Computational notebook: nanobody variants against a bacterial DUF2188 domain

The target is a DUF2188 domain-containing protein from Bacteria.

Target sequence: MNKPNIHVVRKEDKWAVKRENVNGYAATFDTQADADECGRKLAKQDGVEFYLHGEDGSIRLRDSYGNDPRDVPG

Starting nanobody, with residues numbered sequentially along the chain: QVQLQESGGGLEQPGGSLRLSCATSGVISSFDAVGWYRQAPGKQRELVATFSPNGFINYADFVEGRFTISRDNAKNTVYLQMNGLRPEDTAVYYCHAQRLGRGGIDSDNYWGQGTQVTVSS

Every structure and every binding outcome described here is computed by a model; none has been measured.

The variant Asn58Glu + Gln98Leu changes two binding loops of the starting design. Asn58, in CDR2, hydrogen-bonds to the target's Lys11. Gln98, in CDR3, lies against the target's Ile59 and uses its side chain to hydrogen-bond to that residue's backbone. With both mutations in place, the design is a far poorer predicted binder than the starting design, which remains the incumbent. The model no longer places the nanobody on the target with any confidence, so there are no new contacts to read. One likely contributor is Leu98, whose hydrocarbon side chain cannot replace the hydrogen bond made by glutamine, but the pair does not show how much of the loss belongs to either mutation.

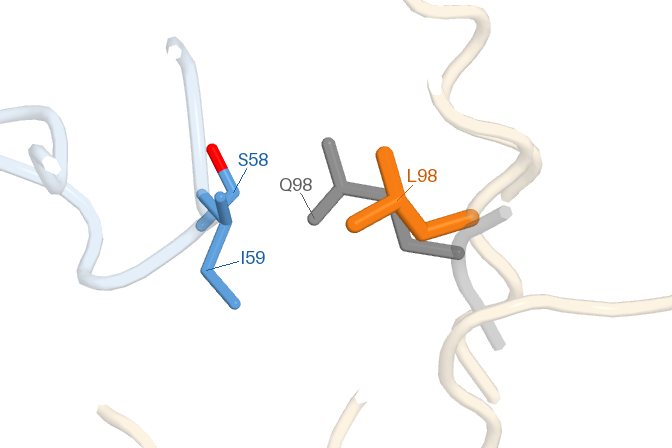
Close-up of Gln98Leu beside the target's Ser58 and Ile59, with the old side chain in gray, the new one in orange and the target's residues in blue. In every panel, a dashed line is a polar contact in that particular model; some don't hold up in repeat predictions, and the text doesn't count them.

Asp106Glu lengthens an acidic side chain in CDR3 by one carbon. Asp106 has no steady contact with the target in the incumbent. Predicted binding is essentially unchanged, and the incumbent stays. Glu106 makes no steady contact either. The likely reason is simple: the charge is the same, and neither side chain takes a direct part in the interface.

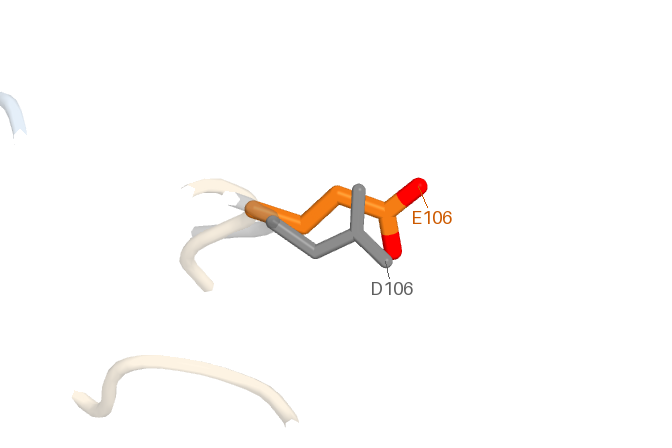
Close-up of Asp106Glu, where no target residue is close enough to be drawn.

Asn54Tyr + Gly104Thr again touches two loops. In CDR2, Asn54 forms a hydrogen bond to the target's Asn21 through its own backbone. In CDR3, Gly104 shares a backbone-to-backbone hydrogen bond with the target's Arg62. By the model, this variant is less likely to bind than the incumbent and is set aside. Tyr54 keeps the backbone bond to Asn21, whereas Thr104 loses the one to Arg62 and is left with only slight contact there. The added side chain at 104 may be what disturbs that close backbone pairing, though tyrosine at 54 could also contribute.

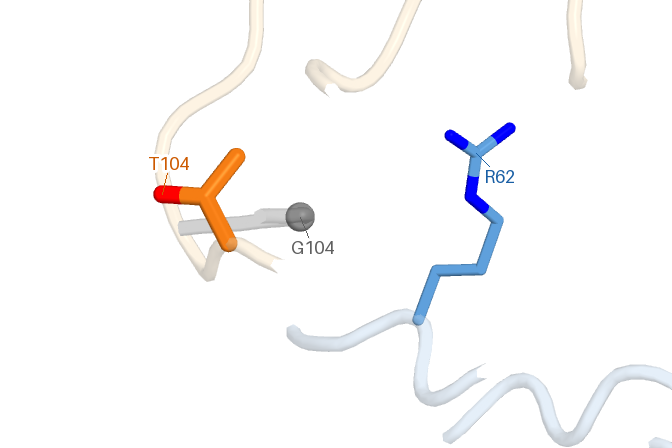
Close-up of Gly104Thr beside the target's Arg62.

Gly104Leu takes position 104 alone, with Asn54 back in place. As before, the residue being replaced is the glycine whose backbone pairs with that of the target's Arg62. The modelled interface deteriorates, and the incumbent holds. Leu104 finds a greasy neighbor in the target's Leu61, but the backbone hydrogen bond to Arg62 is gone. The new nonpolar contact apparently does not make up for the lost bond, which suggests that position 104 is better off without a side chain.

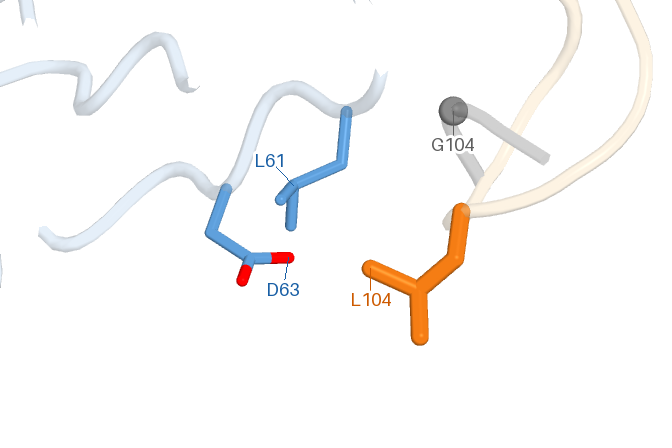
Close-up of Gly104Leu with the target's Leu61 and Asp63, the old binder laid onto the new pose.

Leu100Phe exchanges one nonpolar CDR3 side chain for a larger, aromatic one. Leu100 rests against the target's Ile59 and Arg62. The variant is about as likely to bind as the incumbent, by the model, so leucine stays. Phe100 covers more of the target, reaching Arg60 and Leu61 as well as Ile59 and Arg62. Elsewhere, the binder's Asp32 gains a hydrogen bond to the target's Tyr51, and Leu47 comes up against Gly57, while Tyr37 loses its hydrogen bond to the backbone of Asp56. The extra contact and the lost bond may roughly offset each other.

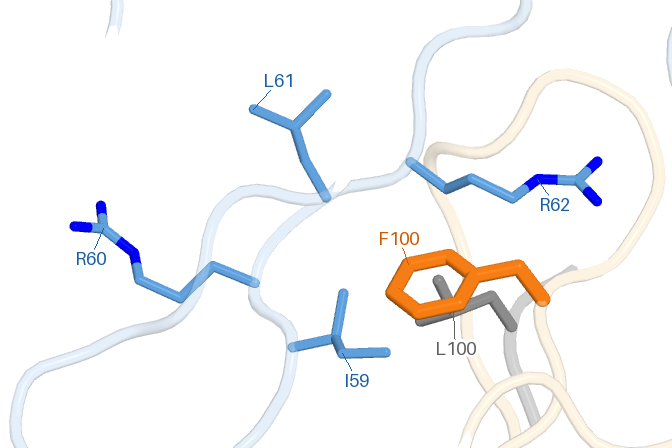
Close-up of Leu100Phe with the target's Ile59, Arg60, Leu61 and Arg62.

Phe56Lys replaces an aromatic side chain in CDR2 with a long, positively charged one. Phe56 sits among four of the target's residues: His7, Val9, Lys18 and Glu20. The variant is expected to reduce affinity by a large margin, and the incumbent stays. The model gives no binding arrangement it can trust, so any contacts of Lys56 remain unknown. A plausible reason is that lysine gives up the broad aromatic surface and brings a positive charge toward Lys18; the nearby Glu20 evidently does not rescue it.

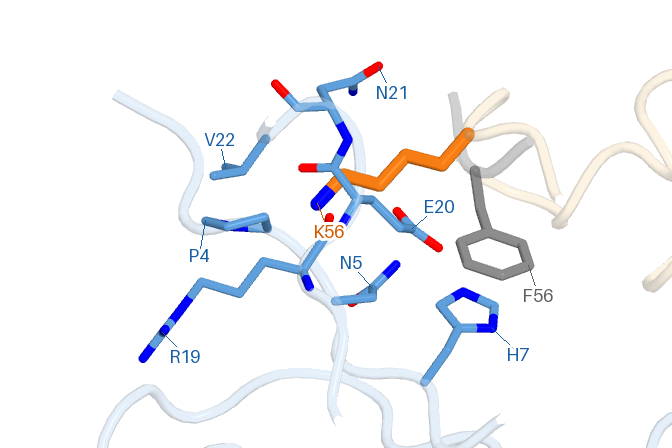
Close-up of Phe56Lys with the target's Pro4, Asn5, His7, Arg19, Glu20, Asn21 and Val22, the variant laid onto the earlier design's pose.

Gly55His adds a sizable side chain next door in CDR2. Gly55 has only marginal contact with the target's Asn21. Predicted binding comes out about level with the incumbent's, which is kept. His55 also meets Asn21 only marginally. The added ring seems to find nothing to hold, and in this design the glycine has no firm contact to lose.

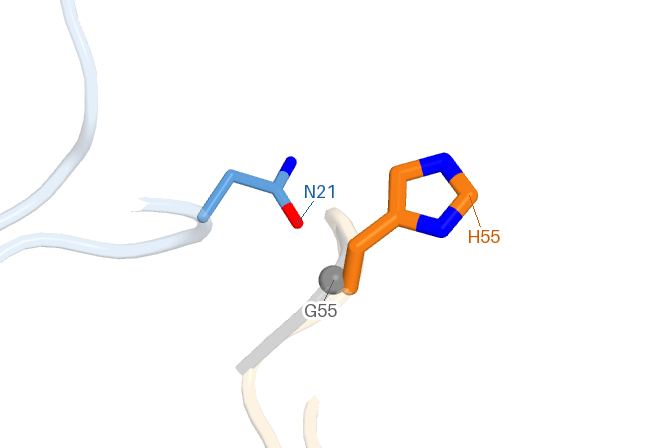
Close-up of Gly55His beside the target's Asn21.

Asn54Thr returns to the CDR2 residue whose backbone hydrogen-bonds to the target's Asn21, this time with a smaller side chain. The modelled interface improves, and the variant becomes the new incumbent, so Thr54 is carried forward. The backbone bond to Asn21 survives, and Thr54 adds a hydrogen bond to the target's Glu20. Around it, Gly55 now forms a backbone-to-backbone hydrogen bond with Asn21, Phe56 also reaches His53, and Leu100 also reaches Leu61. The gain probably reflects a small hydroxyl-bearing side chain that can satisfy the acidic Glu20 while leaving the backbone contact intact.

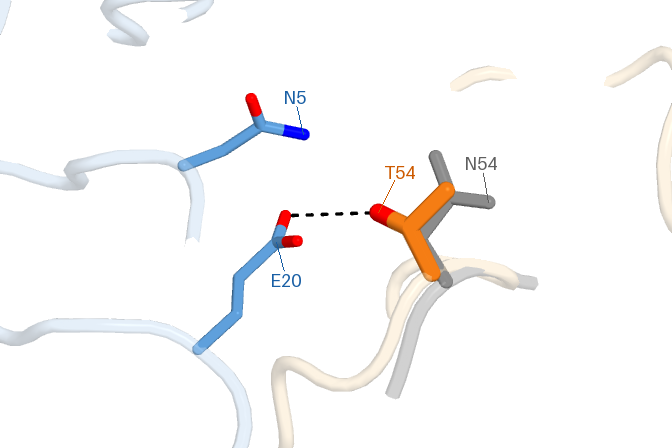
Close-up of Asn54Thr with the target's Asn5 and Glu20.

Gln98Arg + Ile105Arg puts two positive charges into CDR3. Gln98 still hydrogen-bonds to the backbone of the target's Ile59 and lies against that residue, while Ile105 has slight contact with the target's Arg60. This variant is far less likely to bind than the incumbent, by the model, and is dropped. No reliable placement on the target emerges, so the contacts of the new arginines cannot be described. Repulsion from the target's own Arg60 and Arg62 is a likely factor, but the two mutations were not separated.

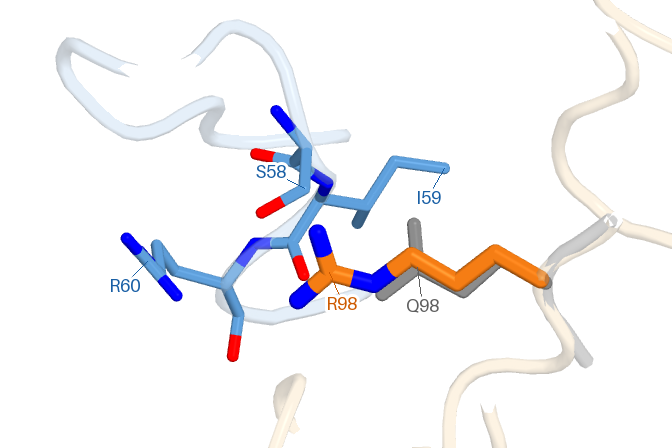
Close-up of Gln98Arg with the target's Ser58, Ile59 and Arg60, the variant laid onto the earlier design's pose.

Phe31Asp places an acid in CDR1, immediately before Asp32. Phe31 has no steady contact with the target, while Asp32 forms a salt bridge with the target's Arg62. The variant is a poorer predicted binder, and the incumbent remains. Asp31 does form a salt bridge with Arg62, but Asp32 loses its own. Gly55 also loses its backbone bond with Asn21, and Leu100 its contact with Leu61, while Thr54 gains contact with the target's Tyr51 and Asn58 with Val9. The charge pairing appears to be moved rather than added, so the new acid brings little net benefit.

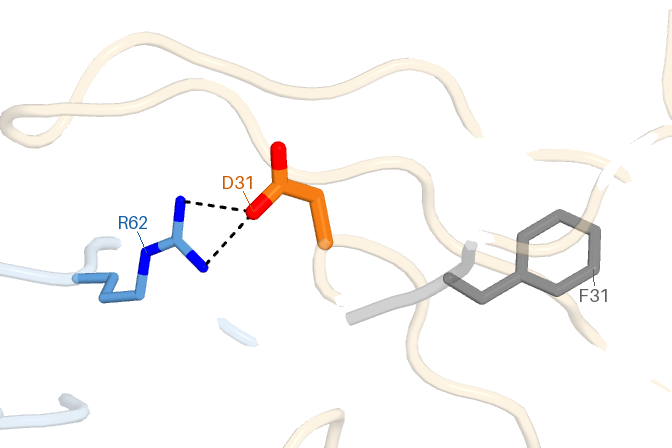
Close-up of Phe31Asp beside the target's Arg62, the old binder laid onto the new pose.

Tyr59Asn trims a large aromatic side chain at the end of CDR2. Tyr59 reaches the target through its backbone, which hydrogen-bonds to Lys11. Predicted binding is unchanged within the model's resolution, and tyrosine stays. Asn59 makes the same backbone hydrogen bond to Lys11. That probably explains the tolerance, since the contact does not depend on the side chain.

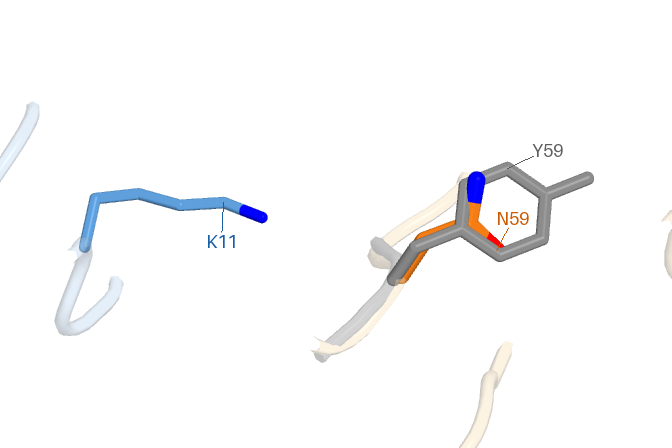
Close-up of Tyr59Asn beside the target's Lys11.

Gly55Lys revisits position 55, now in the design carrying Thr54. Here Gly55 has a backbone-to-backbone hydrogen bond with the target's Asn21. The mutation is expected to reduce affinity, and the incumbent stays. Lys55 keeps only a glancing contact with Asn21, without the backbone bond. Phe56 also loses its contact with the target's His53, and Leu100 its contact with Leu61. A long side chain here probably disfavors the close backbone approach that glycine allows.

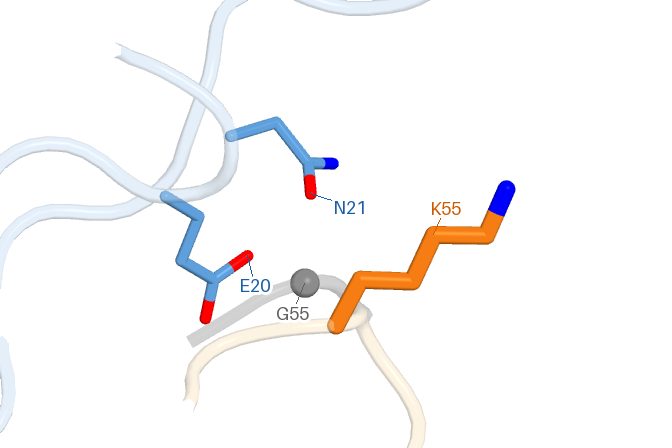
Close-up of Gly55Lys with the target's Glu20 and Asn21.

Ala33Leu enlarges a small nonpolar residue in CDR1. Ala33 has only slight contact with the target's Ile59. The variant is a better predicted binder and becomes the incumbent, now carrying both Leu33 and Thr54. Leu33 lies firmly against the target's His53 and Ile59, and the binder's Leu47 gains contact with Gly57. There are costs: Tyr37 loses a hydrogen bond to the backbone of Ser58, and Leu100 loses touch with Leu61. The larger nonpolar surface against Ile59 likely outweighs them.

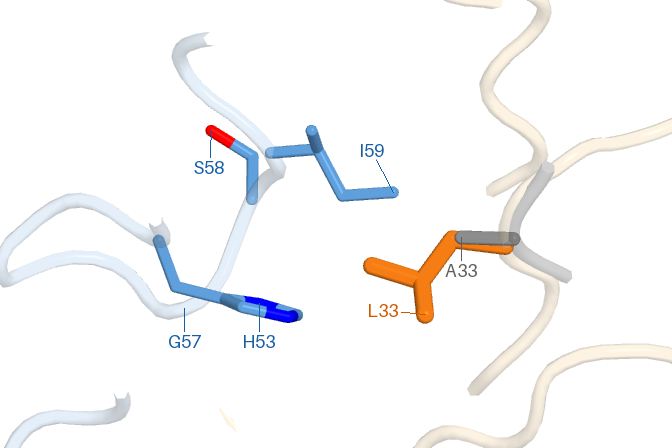
Close-up of Ala33Leu with the target's His53, Gly57, Ser58 and Ile59.

Pro53Ser swaps a rigid residue in CDR2 for a small polar one. Pro53 makes no steady contact with the target. The variant is rated about equal to the incumbent, which is retained. Ser53 makes no steady contact either, but its surroundings shift: Leu33 loses His53, and both Thr54 and Gly55 lose their backbone bonds to Asn21, while Tyr37 settles against Asp56. On contacts alone a decline would be unsurprising, so they do not explain the even result.

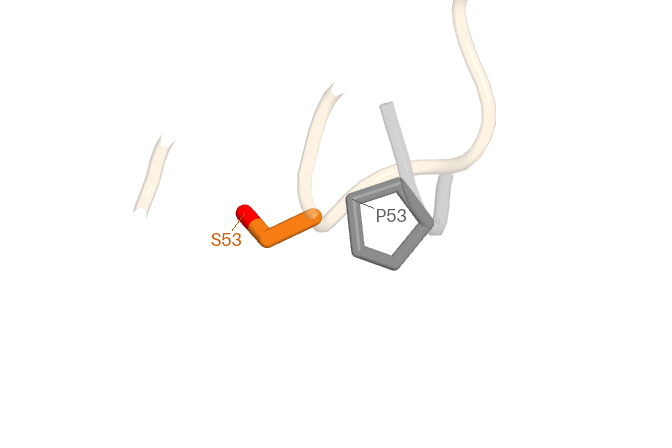
Close-up of Pro53Ser, where no target residue is close enough to be drawn.

Asn58Leu + Gly103Asp pairs a nonpolar residue in CDR2 with an acid in CDR3. Asn58 hydrogen-bonds to the target's Lys11, and Gly103 has slight contact with the target's Arg62. Predicted binding is improved, and both mutations pass into the new incumbent alongside Leu33 and Thr54. Leu58 exchanges the bond to Lys11 for nonpolar contact with the target's Val9. Asp103 still meets Arg62 only slightly, but its neighbor Arg102 gains a backbone hydrogen bond to Arg62. Leu47 loses Gly57, and Tyr59 loses its backbone bond to Lys11. The match between Leu58 and Val9 may help, but the benefit cannot be assigned to either mutation.

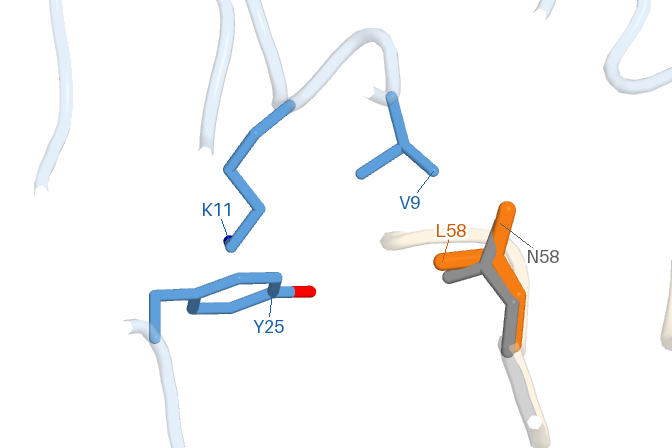
Close-up of Asn58Leu with the target's Val9, Lys11 and Tyr25.

Asp32Arg reverses the charge of a CDR1 residue. In the incumbent, Asp32 no longer holds a firm salt bridge; it has slight contact with the target's Tyr51, Ile59 and Arg62. The modelled interface deteriorates severely, and the mutation is not kept. The model cannot settle on a dependable pose, so nothing can be said of new contacts. Bringing a positive charge toward Arg62 is the likeliest problem.

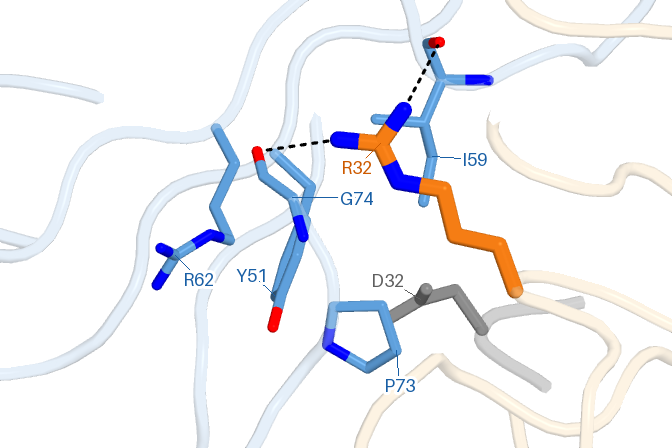
Close-up of Asp32Arg with the target's Tyr51, Ile59, Arg62, Pro73 and Gly74.

The best design overall is therefore the incumbent with Ala33Leu, Asn54Thr, Asn58Leu and Gly103Asp, which is predicted to bind far better than the starting design.

Final sequence: QVQLQESGGGLEQPGGSLRLSCATSGVISSFDLVGWYRQAPGKQRELVATFSPTGFILYADFVEGRFTISRDNAKNTVYLQMNGLRPEDTAVYYCHAQRLGRDGIDSDNYWGQGTQVTVSS

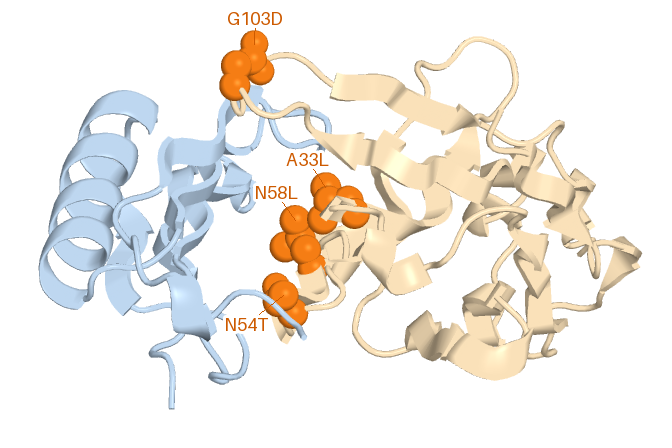
The whole final complex, with the target in pale blue, the binder in pale orange and the side chains that differ from the start as orange spheres.

For this target, the predictions favor a binder that combines nonpolar contact with close backbone pairing. Position 56 wants a broad aromatic such as phenylalanine against His7, Val9, Lys18, Glu20 and His53; lysine there is strongly disfavored. Position 33 favors leucine over alanine, filling space beside Ile59 and His53. Position 100 accepts leucine or phenylalanine about equally. Position 54 favors threonine, which can reach Glu20. Leucine at 58 looks promising beside Val9, though it was tried only together with Asp103.

Glycine is the safest choice at 104, where leucine alone is unfavorable and threonine appears in a weaker pair. At 55, glycine supports backbone pairing with Asn21 once Thr54 is present; lysine is disfavored in that setting, while histidine was neutral only in the earlier one. Glutamine at 98 is worth keeping for its bond to the backbone of Ile59, since leucine and arginine both appear in much poorer variants, each with a second mutation. Near Arg60 and Arg62, added positive charge is best avoided, most clearly at position 32. More acid is not automatically better, as Asp31 shows. Positions 53, 59 and 106 tolerate the single changes tried and seem to offer less to gain.